# Mutating a minibinder against Buchnera (d)CMP kinase

A phenylalanine on a surface loop sits at the heart of this site on the (d)CMP kinase of Buchnera aphidicola, the target of a 63-residue minibinder. All structures and binding effects here come from a structure prediction model, so they are plausible guesses rather than measurements.

Target sequence: MNIVPVITIDGLSSTGKSSLCKIISKKLNWNVLYSGIFYRILAYIYININKNIFDKKIFSYFMDFEIKSSCNEQSIQVIFQEIEIYKKLLLPEISILASKLSQFYFVRKSLLDIQKSFRKDPGLVADGRDMGTILFPDAYIKFFLYSDIKKRSLHRMIQLQEQGVNVNLKTVINEVKKRDYRDLHRIYSPVIPAKNAILIDVTSMTLKEVVNFSIKKIKNLF

Starting binder: MKKVELTKEELELFEKAIKILKKDGFDDMADYYEELINGESEEAQLDYEPMKDFAKYIIEQDQ

The two are predicted to dock like this:
Amino acid sequence: MNIVPVITIDGLSSTGKSSLCKIISKKLNWNVLYSGIFYRILAYIYININKNIFDKKIFSYFMDFEIKSSCNEQSIQVIFQEIEIYKKLLLPEISILASKLSQFYFVRKSLLDIQKSFRKDPGLVADGRDMGTILFPDAYIKFFLYSDIKKRSLHRMIQLQEQGVNVNLKTVINEVKKRDYRDLHRIYSPVIPAKNAILIDVTSMTLKEVVNFSIKKIKNLF
Amino acid sequence: MKKVELTKEELELFEKAIKILKKDGFDDMADYYEELINGESEEAQLDYEPMKDFAKYIIEQDQ
Repeated sequence: MNIVPVITIDGLSSTGKSSLCKIISKKLNWNVLYSGIFYRILAYIYININKNIFDKKIFSYFMDFEIKSSCNEQSIQVIFQEIEIYKKLLLPEISILASKLSQFYFVRKSLLDIQKSFRKDPGLVADGRDMGTILFPDAYIKFFLYSDIKKRSLHRMIQLQEQGVNVNLKTVINEVKKRDYRDLHRIYSPVIPAKNAILIDVTSMTLKEVVNFSIKKIKNLF
Repeated sequence: MKKVELTKEELELFEKAIKILKKDGFDDMADYYEELINGESEEAQLDYEPMKDFAKYIIEQDQ
């Protein structure tokens, strides 16, 4: 097989991309890439290890992190110095800094090869913002998920509450608006659907409905 | 290379961030901001908006 197939799932934050990615990868028994994790790890490195993010040697610290993203029912795991830190990576301080760092061209450029390395037999399901436009423009199927800001903010608030963070909806809406602004207005790799993307408005859909729709599209093309 | 046209407020913001970065020993980061101000780097032009946002973050953390 000369070219490893890729399915991309792009969209703004809190649209359910990672949940869809996990389910599709499990059904296909394919590898999975959660691209946002790299920006969260970089933010963690900045806060806890080394603040010199314009020195490209900072990216060598990524070798000290083990990312476990099985297509099983388990959640993503990130191991640093034998400690699982994924919950720490979801905290607001990390999330905000990761969003700020993700806007930098040199950061996105420096992370290209690591992300591309996830493309291995039998295939890859990649969730992110620019998976179908920049990382894998030759993906077999490209999905772009969108939802209204209130629905996305509610989903984010519930996620934070499950992690023990006390927040209200107004605060979460403000945070989501700021993240959307960064995603939509960055010059390099803005969040836009790929030309041949299948657009899915998930505002009024359950996860089961989104999955069923996506699987039908996949079967029609394979 | 064509110089980026900065507002007075933006120039003041960047100069404040540069001062903090040099004080803290992050000369490479300070140099990147200077390249933007002087119009010396295409890469810095691509990073104008995140550099502005990050300068605010740097100043906030210095307090």

That phenylalanine is target Phe104. Each design mutates the template, the best binder so far.

## Met29Ala and Pro50Leu

Binder Met29, in helix 2, rests against target Asn52 and Phe54, while Pro50, in helix 3, meets target Gln103 and Phe104. Would this design be a stronger or weaker candidate?

Far weaker, the prediction suggests, with no reliable placement on the target. Alanine may leave a gap, or leucine may crowd the loop.

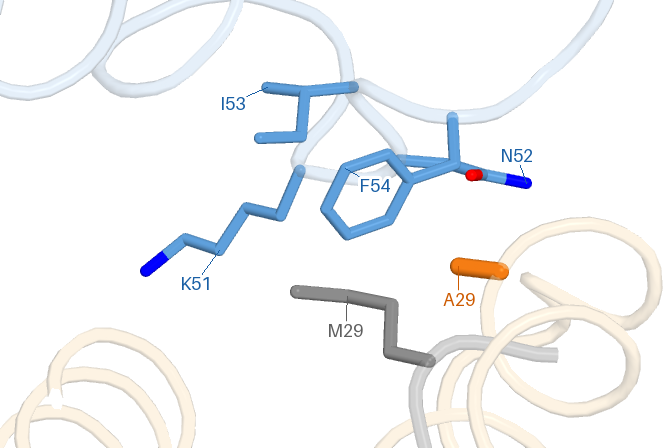
Met29Ala near target Lys51, Asn52, Ile53 and Phe54, with the old side chain gray, the new orange and the target blue. Each close-up shows one of several predicted models, with close polar atoms joined by dashes; only those that persist from model to model count as bonds in the text.

## Asp27Tyr and Gln45Met

Neither binder Asp27 (helix 2) nor Gln45 (helix 3) touches the target consistently. In which direction do these mutations push binding?

Upward, as modelled, and this design becomes the template. The new side chains make no lasting contact either, so contacts do not explain the gain.

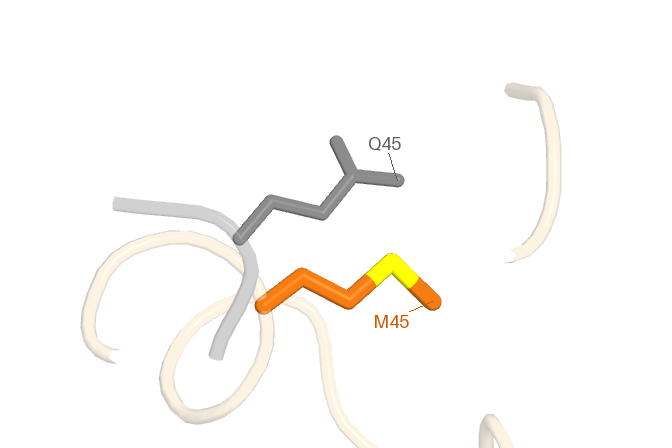
Gln45Met, with no target residue near enough to draw.

## Met51Leu

Binder Met51, in helix 3, lies against target Phe104. Does leucine compromise binding?

Yes, predicted binding suffers. Leucine touches target Phe54 and Phe104, and binder Tyr32 gains target Phe106, but binder Asp28 loses its hydrogen bond to target Asn52. The branched side chain may nudge helix 2 aside.

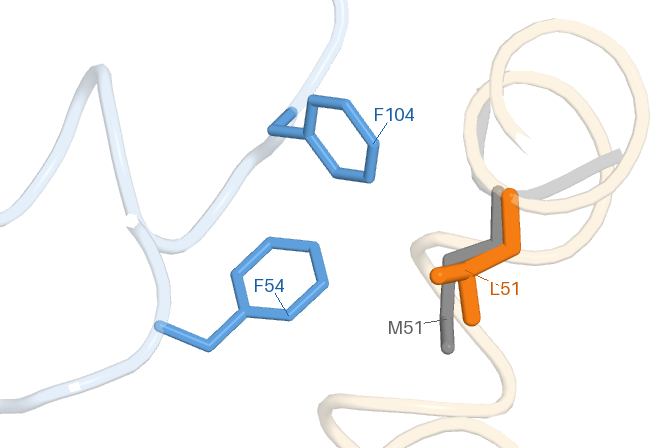
Met51Leu beside target Phe54 and Phe104.

## Phe54Arg and Ile58Val

In helix 3, binder Phe54 nestles among target Tyr46, Phe54, Leu97 and Phe104, while binder Ile58 grazes target Tyr46. How does this design bind compared with the template?

Far more weakly, by prediction, and no convincing complex forms. Placing a charge in a hydrophobic pocket is the likelier cause, though valine may contribute.

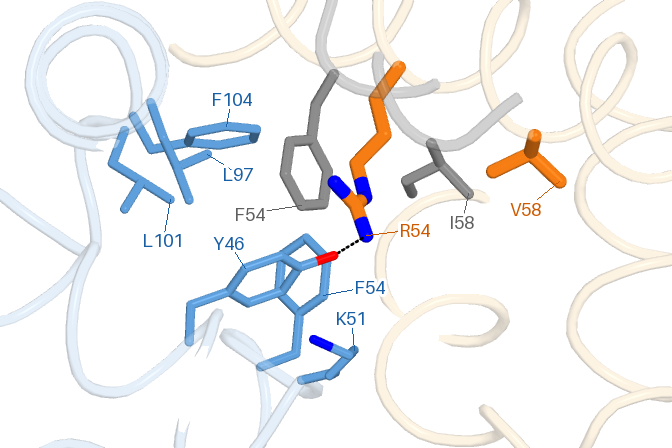
Phe54Arg and Ile58Val near target Tyr46, Phe54, Leu97 and Phe104.

## Asp47Met and Tyr57Met

In helix 3, binder Asp47 touches target Phe104 and Tyr105 and hydrogen-bonds to the backbone of Tyr105 and Phe106. Binder Tyr57 covers target Leu97 and Lys100. Tighter or looser binding with two methionines?

Much looser, the model predicts, leaving the binder's position uncertain. Methionine presumably replaces neither the carboxylate's hydrogen bonds nor the ring's broad surface.

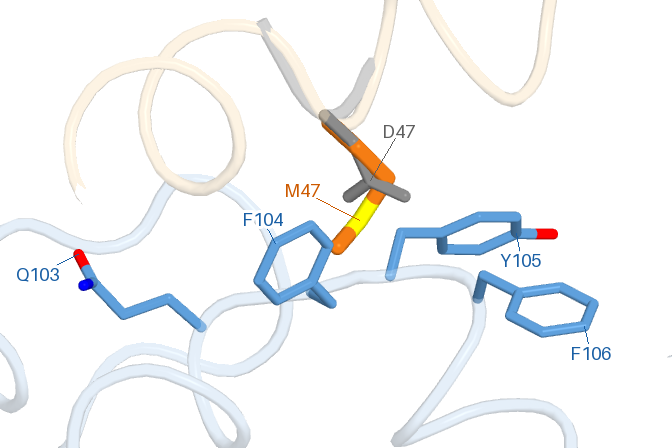
Asp47Met, overlaid on the earlier pose, beside target Gln103, Phe104, Tyr105 and Phe106.

## Tyr32Arg and Asp53Glu

Binder Tyr32 (helix 2) brushes target Phe106. Binder Asp53 (helix 3) forms a salt bridge with target Lys100 and a hydrogen bond with Gln103. Would these mutations make a stronger or weaker candidate?

Weaker, as computed. Arg32 reaches target Phe54, and Glu53 keeps both partners while adding a salt bridge to target Arg182. These added contacts leave the decline unexplained.

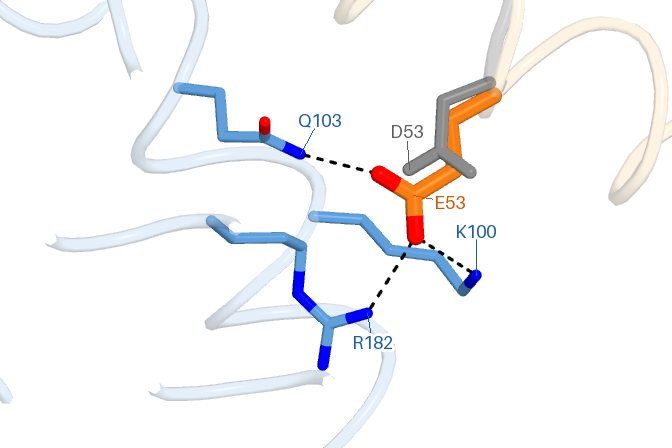
Asp53Glu with target Lys100, Gln103 and Arg182.

## Gln61Glu

Binder Gln61, late in helix 3, just reaches target Glu93. Which way does glutamate push binding?

Downward, in the prediction. Glu61 holds no contact, perhaps because the two acids repel. Binder Tyr32 and Glu43 pick up target Phe106, while binder Asp28 loses its hydrogen bond to target Asn52.

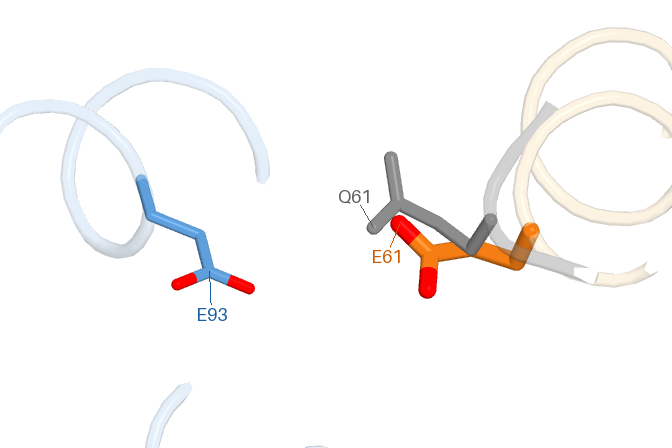
Gln61Glu near target Glu93.

## Glu43Gln and Tyr57Asp

Binder Glu43, in helix 3, touches target Tyr105 and pairs with Lys109, while binder Tyr57 leans on target Leu97 and Lys100. Do these mutations compromise binding?

Yes, severely in the model, which finds no dependable arrangement. A short acid probably suits target Leu97 poorly, although the design also removes a salt bridge.

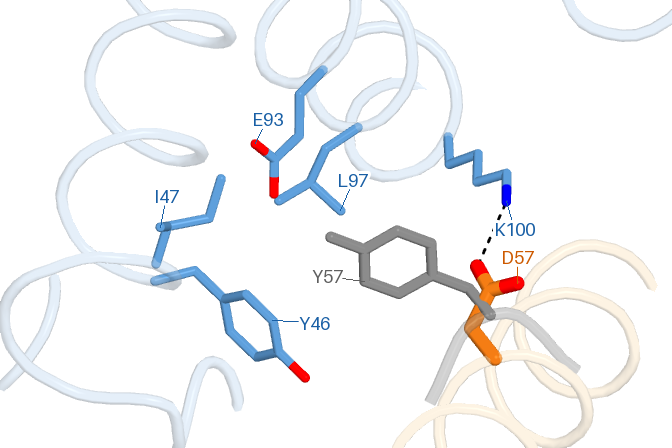
Tyr57Asp near target Tyr46, Glu93, Leu97 and Lys100.

## Asp47Leu

Binder Asp47 holds the backbone of target Tyr105 and Phe106. How does a leucine version compare with the template?

It is expected to bind far more weakly, with no settled docking. Leucine is similar in shape but its side chain cannot accept hydrogen bonds, suggesting that these bonds anchor the binder.

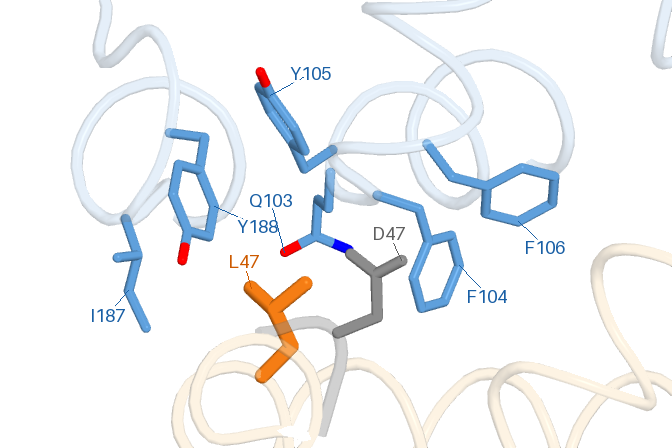
Asp47Leu beside target Phe104, Tyr105 and Phe106.

## Phe26Tyr and Glu43Gln

Binder Phe26, in a loop, contacts target Tyr46, Asn50 and Lys51, and binder Glu43 bridges to target Lys109. Tighter or looser after these mutations?

Neither, really, by prediction, so the template stays. Tyr26 keeps only target Lys51, and Gln43 still touches target Tyr105. The salt bridge appears dispensable.

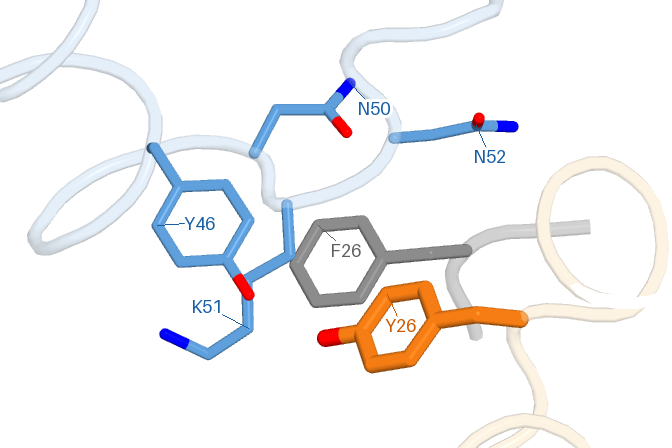
Phe26Tyr near target Tyr46, Asn50, Lys51 and Asn52.

## Ile58Leu

Binder Ile58 skims target Tyr46. Would leucine make a stronger or weaker candidate?

Neither; modelled binding is about equal, and the mutation is not kept. Leu58 makes the same glancing contact, while binder Met29 gains target Phe104. This peripheral position seems to accept either isomer.

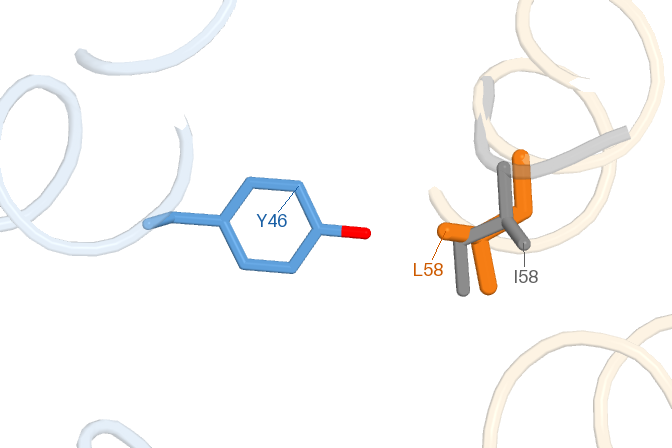
Ile58Leu beside target Tyr46.

## Met29Ser, Pro50Val and Asp53Asn

Binder Met29 lies across target Tyr46, Asn52, Ile53 and Phe54. Binder Pro50 meets target Gln103 and Phe104, and binder Asp53 pairs with target Lys100. Where do these mutations push binding?

Sharply downward, as predicted, with no trustworthy complex. Lost hydrophobic surface, altered helix shape and lost charge could each contribute.

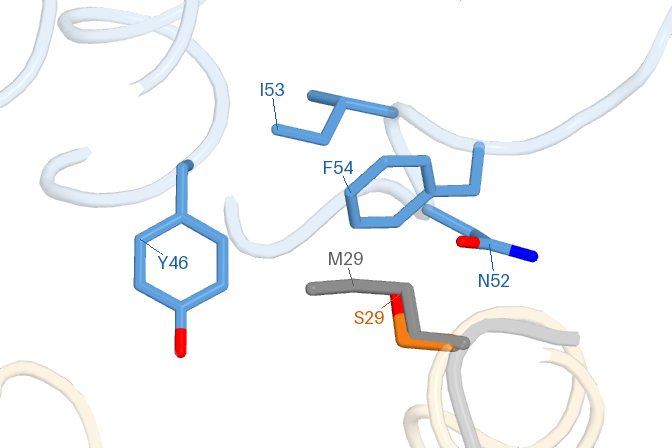
Met29Ser, overlaid on the earlier pose, near target Tyr46, Asn52, Ile53 and Phe54.

## Tyr57Met

Binder Tyr57 spans target Leu97 and Lys100. Does methionine here compromise binding?

Yes, computed binding weakens, though the binder still docks. Met57 touches target Tyr46 and Leu97 but loses Lys100, while binder Tyr32 gains target Phe106. A ring probably covers the lysine's hydrocarbon stem better.

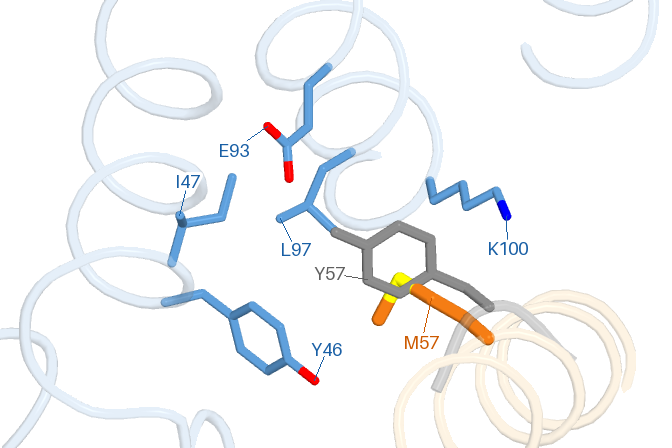
Tyr57Met near target Tyr46, Leu97 and Lys100.

## Met29Val and Leu46Ala

Binder Met29 contacts target Tyr46 and the loop from Asn52 to Phe54, while binder Leu46, in helix 3, rests on target Tyr105. Tighter or looser with smaller side chains?

Far looser, the model suggests. Val29 retains only target Phe54, and Ala46 trades target Tyr105 for Tyr188. Shorter reach at either position may be responsible.

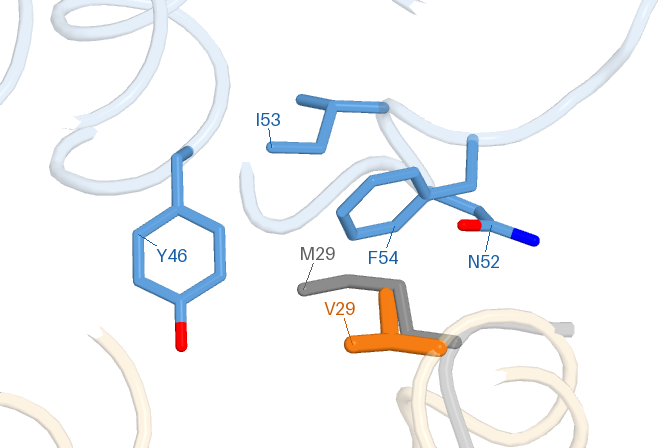
Met29Val near target Tyr46, Asn52, Ile53 and Phe54.

## Phe26His

Binder Phe26 sits against target Tyr46, Asn50 and Lys51. Would histidine make a stronger or weaker candidate?

Stronger, by prediction, and this design becomes the template. His26 keeps only target Tyr46, and binder Asp53 stops packing against target Lys100. Contacts do not explain the gain, though a smaller polar ring may suit this polar loop.

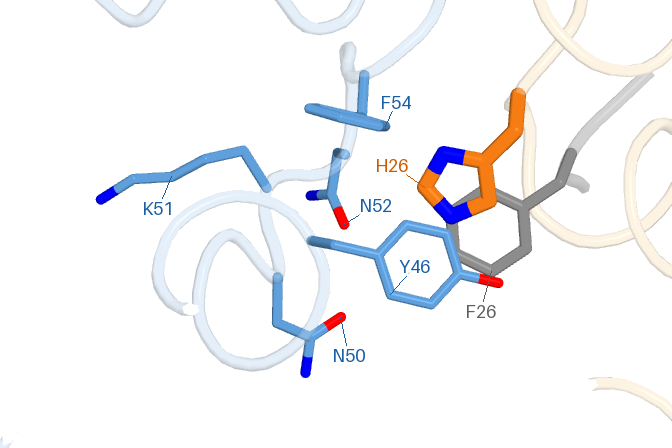
Phe26His near target Tyr46, Asn50, Lys51 and Asn52.

## Asp47Leu and Tyr57Arg

Binder Asp47 grips the backbone of target Tyr105 and Phe106, and binder Tyr57 covers target Leu97 and Lys100. In which direction does this pair push binding?

Steeply downward, as modelled, with no credible placement. Asp47Leu alone does as much in the earlier template, and arginine may additionally repel target Lys100.

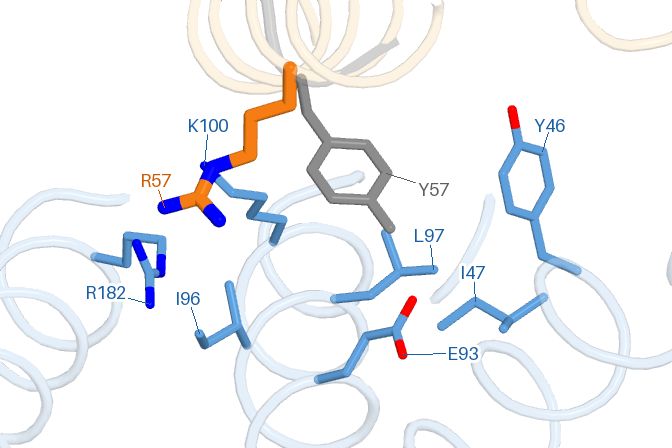
Tyr57Arg, overlaid on the earlier pose, near target Glu93, Ile96, Leu97 and Lys100.

## Asp28Ser, Met29Phe and Leu46Lys

In this template, binder Asp28 and Met29, both in helix 2, lack consistent contacts, while Leu46 touches target Tyr105. Do these mutations compromise binding?

They don't; predicted binding strengthens, and all three are kept. Ser28 touches target Asn52 and Phe54, with a backbone hydrogen bond to Asn52. Binder Phe29 joins target Tyr46, Phe54 and Phe104, and binder Lys46 retains target Tyr105. Filling the aromatic cluster is a plausible reason, but none of these mutations is tested alone.

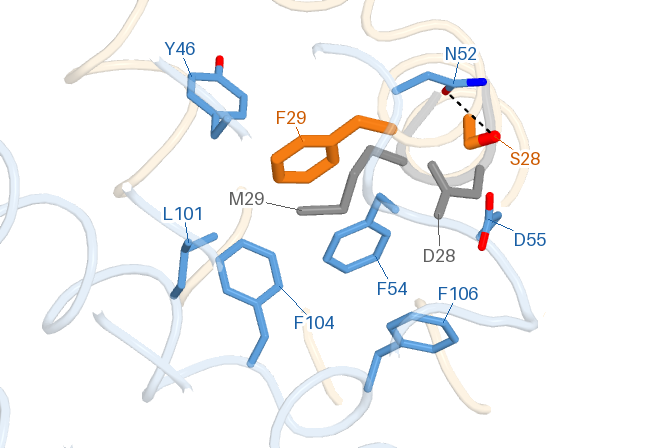
Met29Phe and Asp28Ser near target Tyr46, Asn52, Phe54 and Phe104.

## What does this target want from a binder?

The best design carries Phe26His, Asp27Tyr, Asp28Ser, Met29Phe, Gln45Met and Leu46Lys. It is predicted to bind far better than the start, with a confidently modelled interface.

Final binder: MKKVELTKEELELFEKAIKILKKDGHYSFADYYEELINGESEEAMKDYEPMKDFAKYIIEQDQ

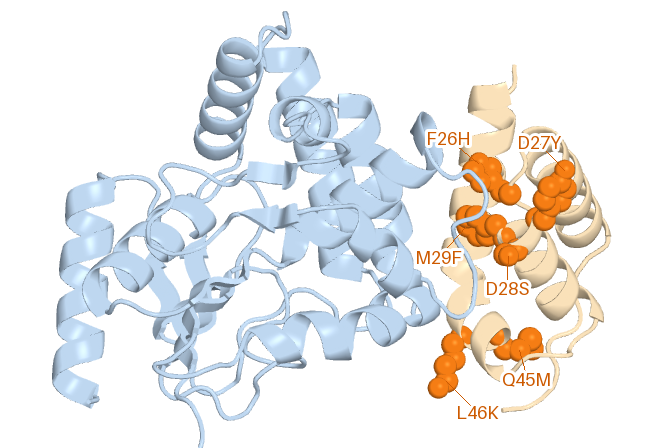
The final complex, with the target pale blue, the binder pale orange and the mutated side chains as orange spheres.

The predictions favor aromatic rings at binder positions 29 and 54, against target Tyr46 and Phe104, and at 57, over target Lys100. They also favor binder Asp47 for hydrogen bonds to the target backbone, flexible Met51 beside target Phe104, and histidine at binder position 26. Binder Pro50, Asp53 and a long side chain at 46 seem worth keeping, though the evidence there, as at 29 and 54, comes only from combined mutations.

They disfavor a hydrophobic residue at binder position 47, losing the ring at 57 and an acid at 61, and probably also a charge at 54 or a small residue at 29. Extra contacts alone do not ensure better predicted binding.